# Mutations in a nanobody designed against a Sphingobacterium XRE family transcriptional regulator

The starting design was a 113-residue nanobody modeled against the regulator's helices and N-terminal loop. All structures and binding outcomes here are computational predictions, and none comes from an assay.

Target: MNEKHDKKTDINLKKLEDALKNIKARFQSNEIKHMKEIATPSFYVNGLYKAMSMGYNTFITRFEHPEELTLKDILKLADISNTDADLIFKIAIENAKKEHEKYDISHLTEK

Starting design: QVQLVESGGGLVQPGRSLRLSCAASGYTFGFGFKAWYRQAPGKQRELVASIISDGLISYADSVKGRFTISRDNGKNTVYLQMNSLKPEDTAVYYCNVGLNDYWGQGTQVTVSS

Folding the sequences together gives this model.
């Protein structure tokens, strides 16, 4: 039953470690251009969404639509991957700005 | 500038308990990876227990039910409670944080009659 979340041991810890180290390296080398790249099989999605304390669908949605990522989500990713959070924020903000620029805000600026 | 200091090791008889502590400085735990590894003479270093995120914990099969990992983020410390110790638990125990980026110096645990 629902014992405690800290009894969950069905993830492959070695694959998670490798995925998190890979995430760090790719942010440091500026290889990640969109947060959705983290939500792919090459990064061990099954372990990652659990390490992010998310359901699978929430994980996929937020990384495909980074404007939905919270500041806490980004800080948690930085913590678990031991990555400079500023590198992650930079990408997430760039992704969110592109989506935001699609909105017509001319009605807000004509007053 | 990250420093990890393990403590709590020693010589104990089989069936007894020890509690290891690892205090970190220069590194803030948060949701980060914290783990205990051990290495017996002539063997590869092996993961004993890990804790990450909001309490996602993993144990080696050989220690499940006997060992408990815990953390106190306010004290920047991770613990390993080792109960029902066996001679095969004899090893140097290492604290690890930051996904193997930072290691302590190790603390010896010896279980013998």
């Amino acid at each position: 039953m629902n014992e405690k979340h800290d009894k969950k041991t069905d993830i492959n810890l070695k694959k998670l470690e490798d995925a998190l180290k890979n995430i760090k390296a790719r942010f440091q080398s500026n290889e990640i251009k969109h947060m959705k790249e983290i939500a792919t099989p090459s990064f061990y999605v099954n372990g990652l969404y659990k390490a992010m304390s998310m359901g699978y669908n929430t994980f996929i949605t937020r990384f495909e639509h980074p404007e939905e990522l919270t500041l806490k989500d980004i800080l948690k990713l930085a913590d678990i991957s031991n990555t400079d959070a500023d590198l992650i924020f930079k990408i997430a903000i760039e992704n969110a700005k592109k989506e935001h620029e699609k909105y017509d805000i001319s009605h807000l600026t004509e007053k | 500038q990250v420093q990890l200091v393990e403590s709590g090791g020693g010589l104990v008889q089989p069936g007894r308990s020890l509690r290891l502590s690892c205090a970190a400085s220069g590194y803030t735990f948060g949701f980060g990876f914290k783990a205990w590894y051990r290495q017996a003479p002539g063997k590869q270093r092996e993961l004993v227990a890990s804790i990450i995120s909001d309490g996602l914990i993993s144990y080696a099969d050989s220690v499940k039910g006997r060992f408990t990992i815990s953390r106190d983020n306010g004290k920047n410390t991770v613990y390993l409670q080792m109960n029902s110790l066996k001679p095969e638990d004899t090893a140097v125990y290492y604290c690890n944080v930051g996904l193997n980026d930072y290691w302590g110096q190790g603390t010896q645990v010896t279980v013998s009659s």

Numbering is sequential along each chain, rather than by an antibody scheme. In CDR1, F31 lay against target K76 and D79, and F33 against target L13 and E17. In CDR2, D54 formed a salt bridge with target K76. In CDR3, L99 rested on target E17, L20, K21 and S81. Each step mutated the running best, initially this design, and was compared with it.

## F31W + Y59E

Modeling suggested that, upon F31W + Y59E, the binder gained considerable affinity. The larger W31 kept target K76 and D79 and also reached K72 and L75. In CDR2, Y59 had lacked a steady partner, whereas E59 formed a salt bridge with target K8. Either could have contributed, and both were carried forward.

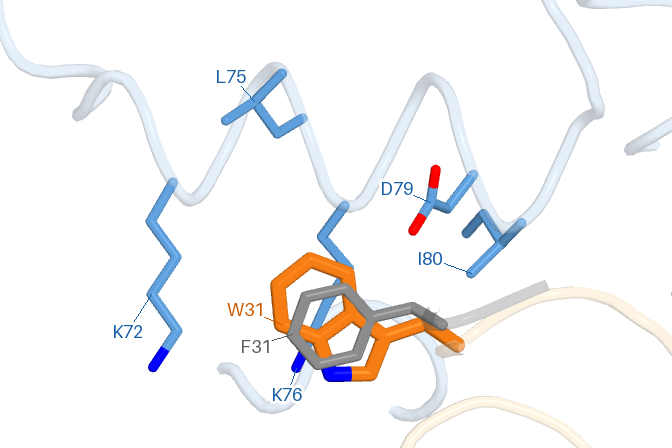
F31W beside target K72, L75, K76 and D79, with the old side chain gray, the new one orange and target residues blue. Throughout, dashed lines are the polar contacts of just the one model drawn; only those that persist from model to model count as bonds in the text.

## G32I + F33K

According to the structural model, G32I + F33K sharply decreased binding. G32 had grazed target D79 and I80, while F33 lay on target E17 and L20. The variant could not be placed reliably, so contacts offered no explanation.

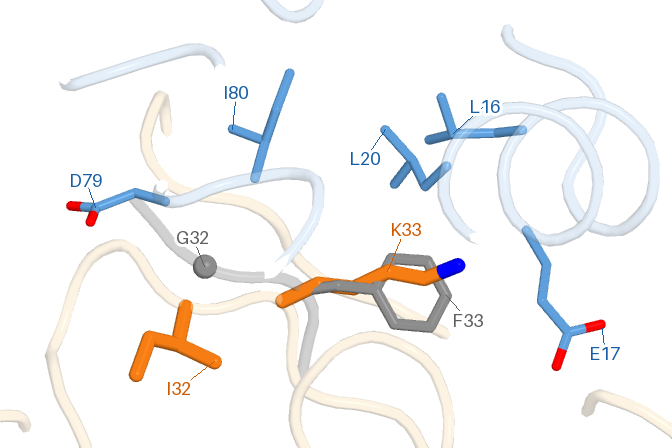
G32I + F33K laid onto the earlier pose, near target E17, L20, D79 and I80.

## S53G + L56Y

The predicted outcome for S53G + L56Y was a large loss of binding. Glycine removed the hydroxyl that had bonded to the target A51 backbone. Y56 exchanged leucine's contacts with target K7 and I11 for target K50 and S53, and packing on target E17 also diminished.

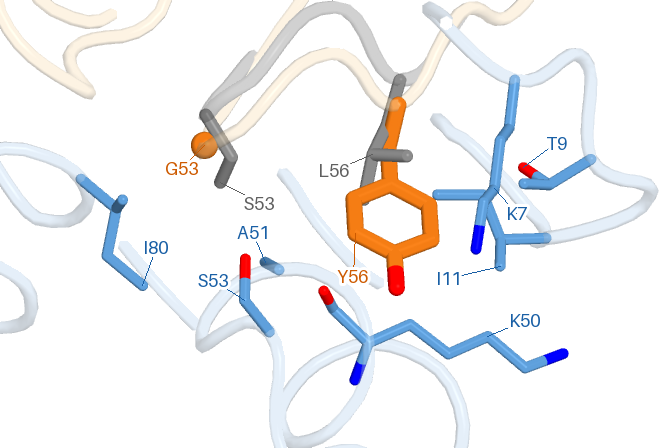
S53G + L56Y near target K7, I11, K50, A51 and S53.

## S50K + G98R

Following S50K + G98R, the binder was expected to bind less tightly. Both new side chains formed salt bridges with target E17, but the pose shifted. Framework Y37 lost its hydrogen bond to that glutamate, and position 98 its backbone bond to target N82. The new charge pairs may have displaced better contacts.

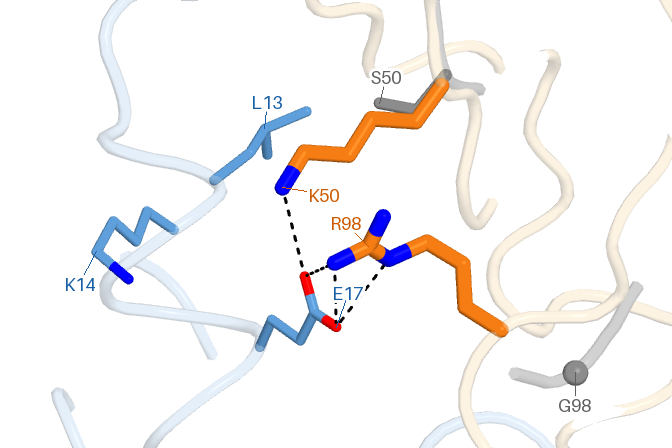
S50K + G98R near target L13 and E17, with the old binder laid onto the new pose.

## W31F + G55D

Modeling suggested that W31F + G55D cost the binder much of its affinity. The smaller ring no longer reached target K72 and L75. G55 had bonded backbone to backbone with target K7, whereas D55 found no lasting partner.

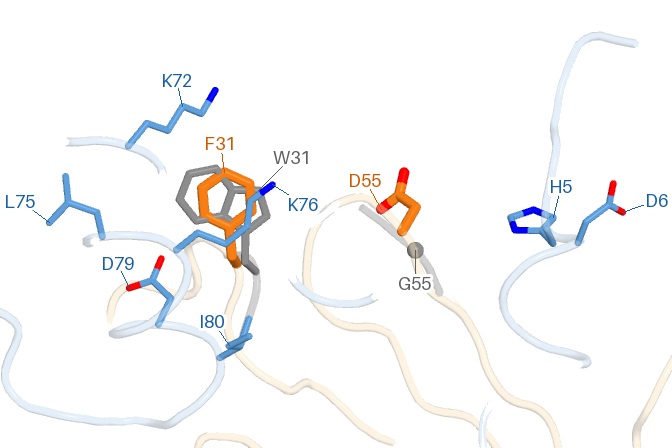
W31F + G55D near target H5, D6, K72, L75 and K76.

## G32W + L56W

In the structural model, G32W + L56W greatly decreased binding. W32 reached target L16, L20, A51 and I80, and W56 traded target I11 for K50. The pose moved, however, and W31 left target K72, K76 and D79, suggesting that the added bulk did not fit the earlier arrangement.

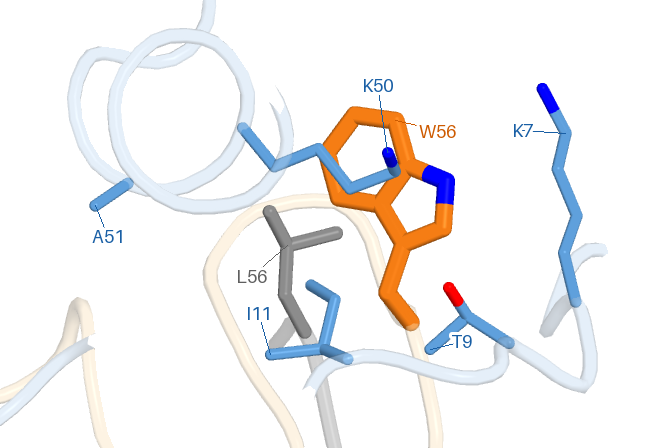
L56W near target K7, T9, I11 and K50.

## F33L + D54T + I57H

For F33L + D54T + I57H, the computed outcome was a large loss. The mutations removed the ring at 33, the charge that paired with target K76, and the isoleucine lying on target K8. No dependable pose emerged to distinguish their effects.

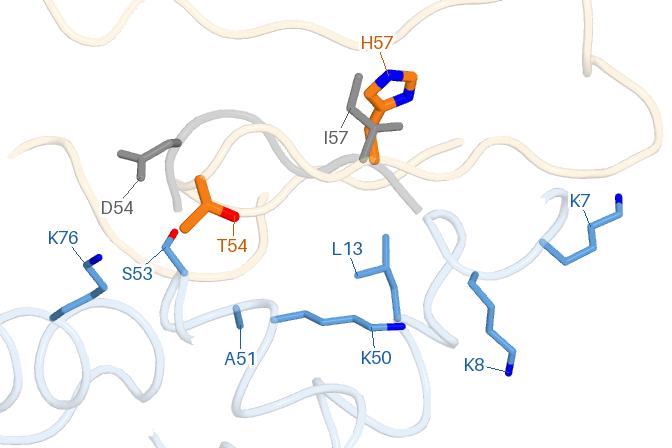
D54T + I57H near target K7, K8, S53 and K76.

## S50F

Following S50F, the binder was predicted to bind more tightly. The CDR2 serine had only brushed target L13, whereas phenylalanine covered I11, L13 and L16. Burial of this hydrophobic patch probably explained the gain. As the sole mutation, S50F could be credited directly, and it was retained.

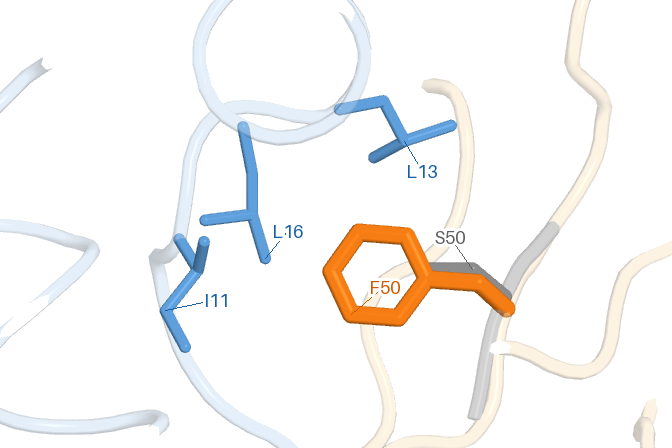
S50F beside target I11, L13 and L16.

## I52Q + S53E + L99Q

Modeling suggested that, upon I52Q + S53E + L99Q, affinity fell steeply. Binder E53 formed salt bridges with target K72 and K76, but the pose shifted and W31 lost both lysines. Q52 left target I80, and Q99 left target L20 and K21. New polar contacts apparently could not replace the lost packing.

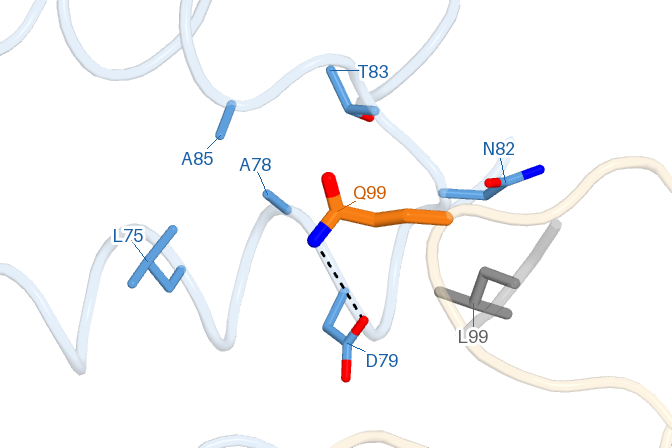
L99Q near target A78, D79 and N82, with the old binder laid onto the new pose.

## W31F + F33Y + E59Y

According to the model, W31F + F33Y + E59Y strongly decreased binding. This reversed the first step and added a hydroxyl to a ring near hydrophobic target L20 and I80. Without a credible pose, the cause remained unresolved.

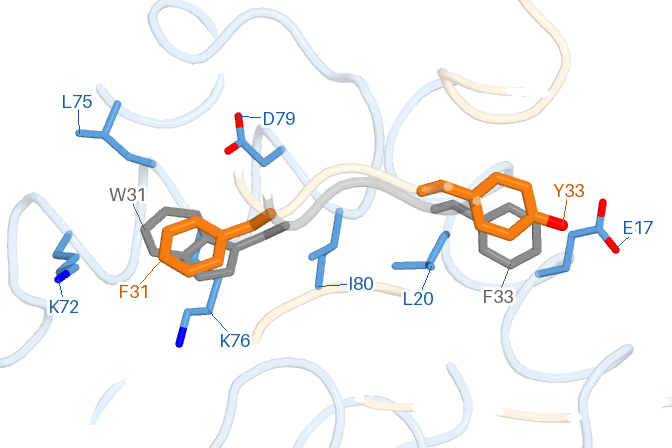
W31F + F33Y near target L20, K72, L75 and I80.

## F33Y + D54N

The predicted outcome for F33Y + D54N was a large loss, with no reliable pose. Asparagine kept the shape of D54 but lacked the charge that paired with target K76. Tyrosine at 33 could equally have been responsible.

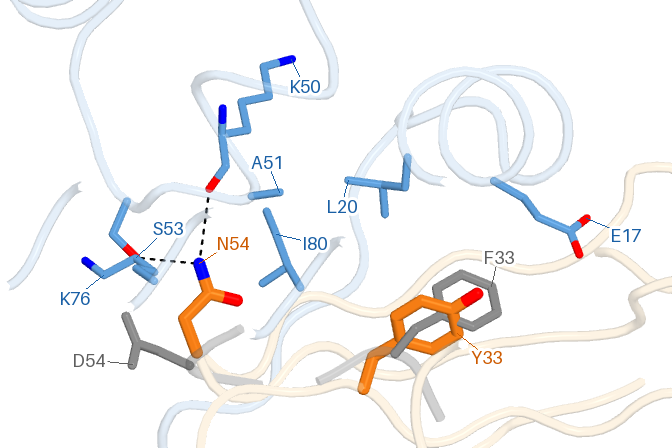
F33Y + D54N near target L20, S53, K76 and I80.

## F33W + L56I + G98K

Following F33W + L56I + G98K, the binder was expected to bind more tightly. F33 had by then only skimmed target L20 and I80, whereas W33 settled on target E17 and L20. K98 kept the backbone bond to target N82 and added packing there. I56 touched the target more lightly than leucine had. All three were carried forward, their individual contributions unknown.

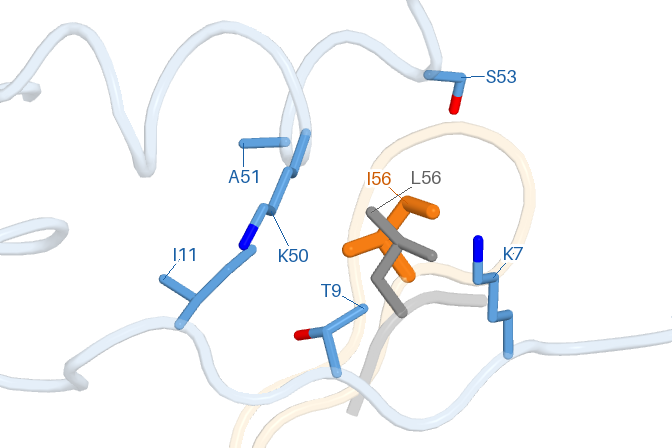
L56I near target K7, T9, I11 and K50.

## N100D

Modeling suggested that, upon N100D, the binder roughly retained its affinity. A hydrogen bond to target K21 became a salt bridge, but the new negative charge sat near target E17, so attraction and repulsion may have canceled. The running best kept N100.

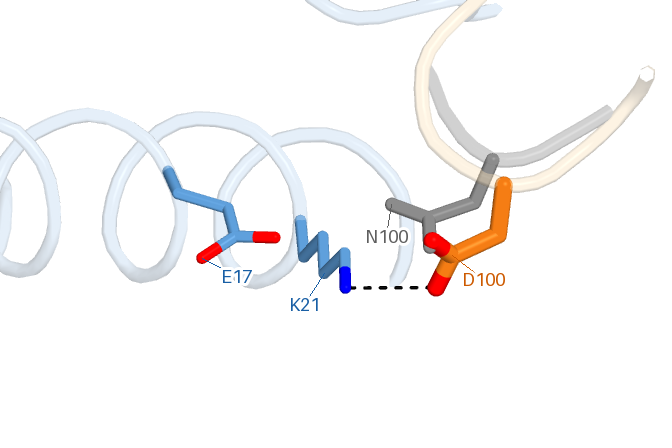
N100D beside target E17 and K21.

## F50L + I51R

According to the model, F50L + I51R greatly decreased binding. L50 kept target L13 but lost I11 and L16. R51 gained a salt bridge with target D6, while binder S53, D54 and G55 lost their bonds to target A51, K76 and K7, respectively.

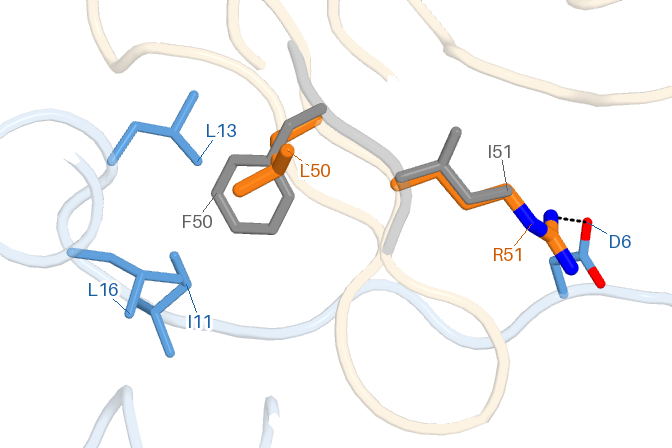
F50L + I51R near target D6, I11, L13 and L16.

## I52Y + L99W

The computed outcome for I52Y + L99W was a large loss. Y52 moved from target A51 to K76, D79 and I80. W99 gave up leucine's packing on target L20, K21, S81 and N82 and scarcely met the target, suggesting that at least one ring was too large.

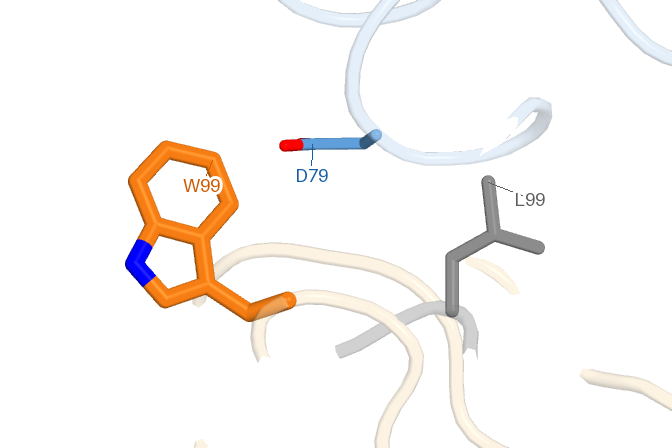
L99W near target D79, with the old binder laid onto the new pose.

## G55T + I57L

Following G55T + I57L, the binder was predicted to bind far less tightly. Backbone pairing with target K7 and T9 largely persisted, and T55 reached target H5. However, D54 lost target S53 and K76, perhaps because the CDR2 turn was distorted.

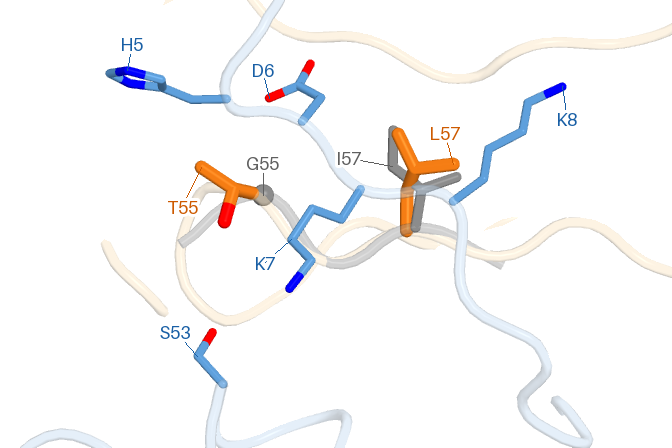
G55T + I57L near target H5, K7, K8 and S53.

## I52V

Modeling suggested that I52V left affinity about unchanged. The smaller valine still met target A51 and also touched I80, so isoleucine's extra carbon appeared dispensable. The running best kept I52.

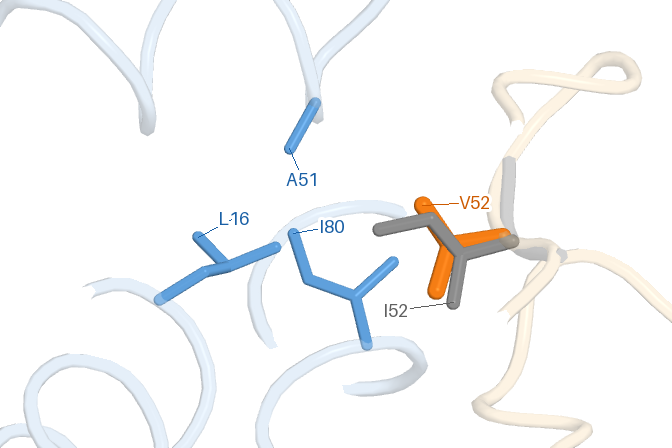
I52V near target L16, A51 and I80.

## Final design and target preferences

The best design overall carried F31W + F33W + S50F + L56I + Y59E + G98K. It had a confidently modeled interface and was predicted to bind far better than the starting design.

Final design: QVQLVESGGGLVQPGRSLRLSCAASGYTFGWGWKAWYRQAPGKQRELVAFIISDGIISEADSVKGRFTISRDNGKNTVYLQMNSLKPEDTAVYYCNVKLNDYWGQGTQVTVSS

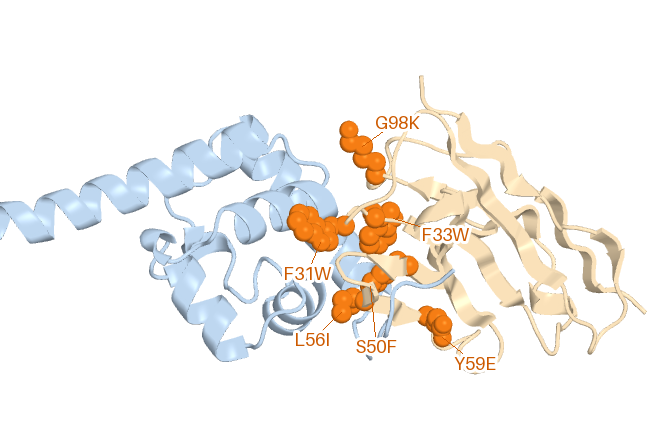
The final complex, with the target pale blue, the binder pale orange and side chains that differ from the start as orange spheres.

The predictions favored broad side-chain packing on the target's helices. The clearest case was phenylalanine at binder position 50, over target I11, L13 and L16. Tryptophans at 31 (over target K72, L75, K76 and D79) and 33 (over target E17 and L20) were also favored, though never tested alone. Moderate aliphatic residues suited positions 52, 56 and 99.

The favored polar contacts joined binder Y37, S53, D54 and E59 to target E17, the A51 backbone, K76 and K8, respectively. Binder G55 and I57 paired with the backbone of the target's N-terminal loop, and K98 held target N82.

Judging from combined mutations, the predictions disfavored replacing G32, D54 or G55, placing lysine, leucine or tyrosine at 33, and putting large rings at 52, 56 or 99. They also disfavored new salt bridges that displaced existing packing or lay beside a like charge, since these brought no predicted gain.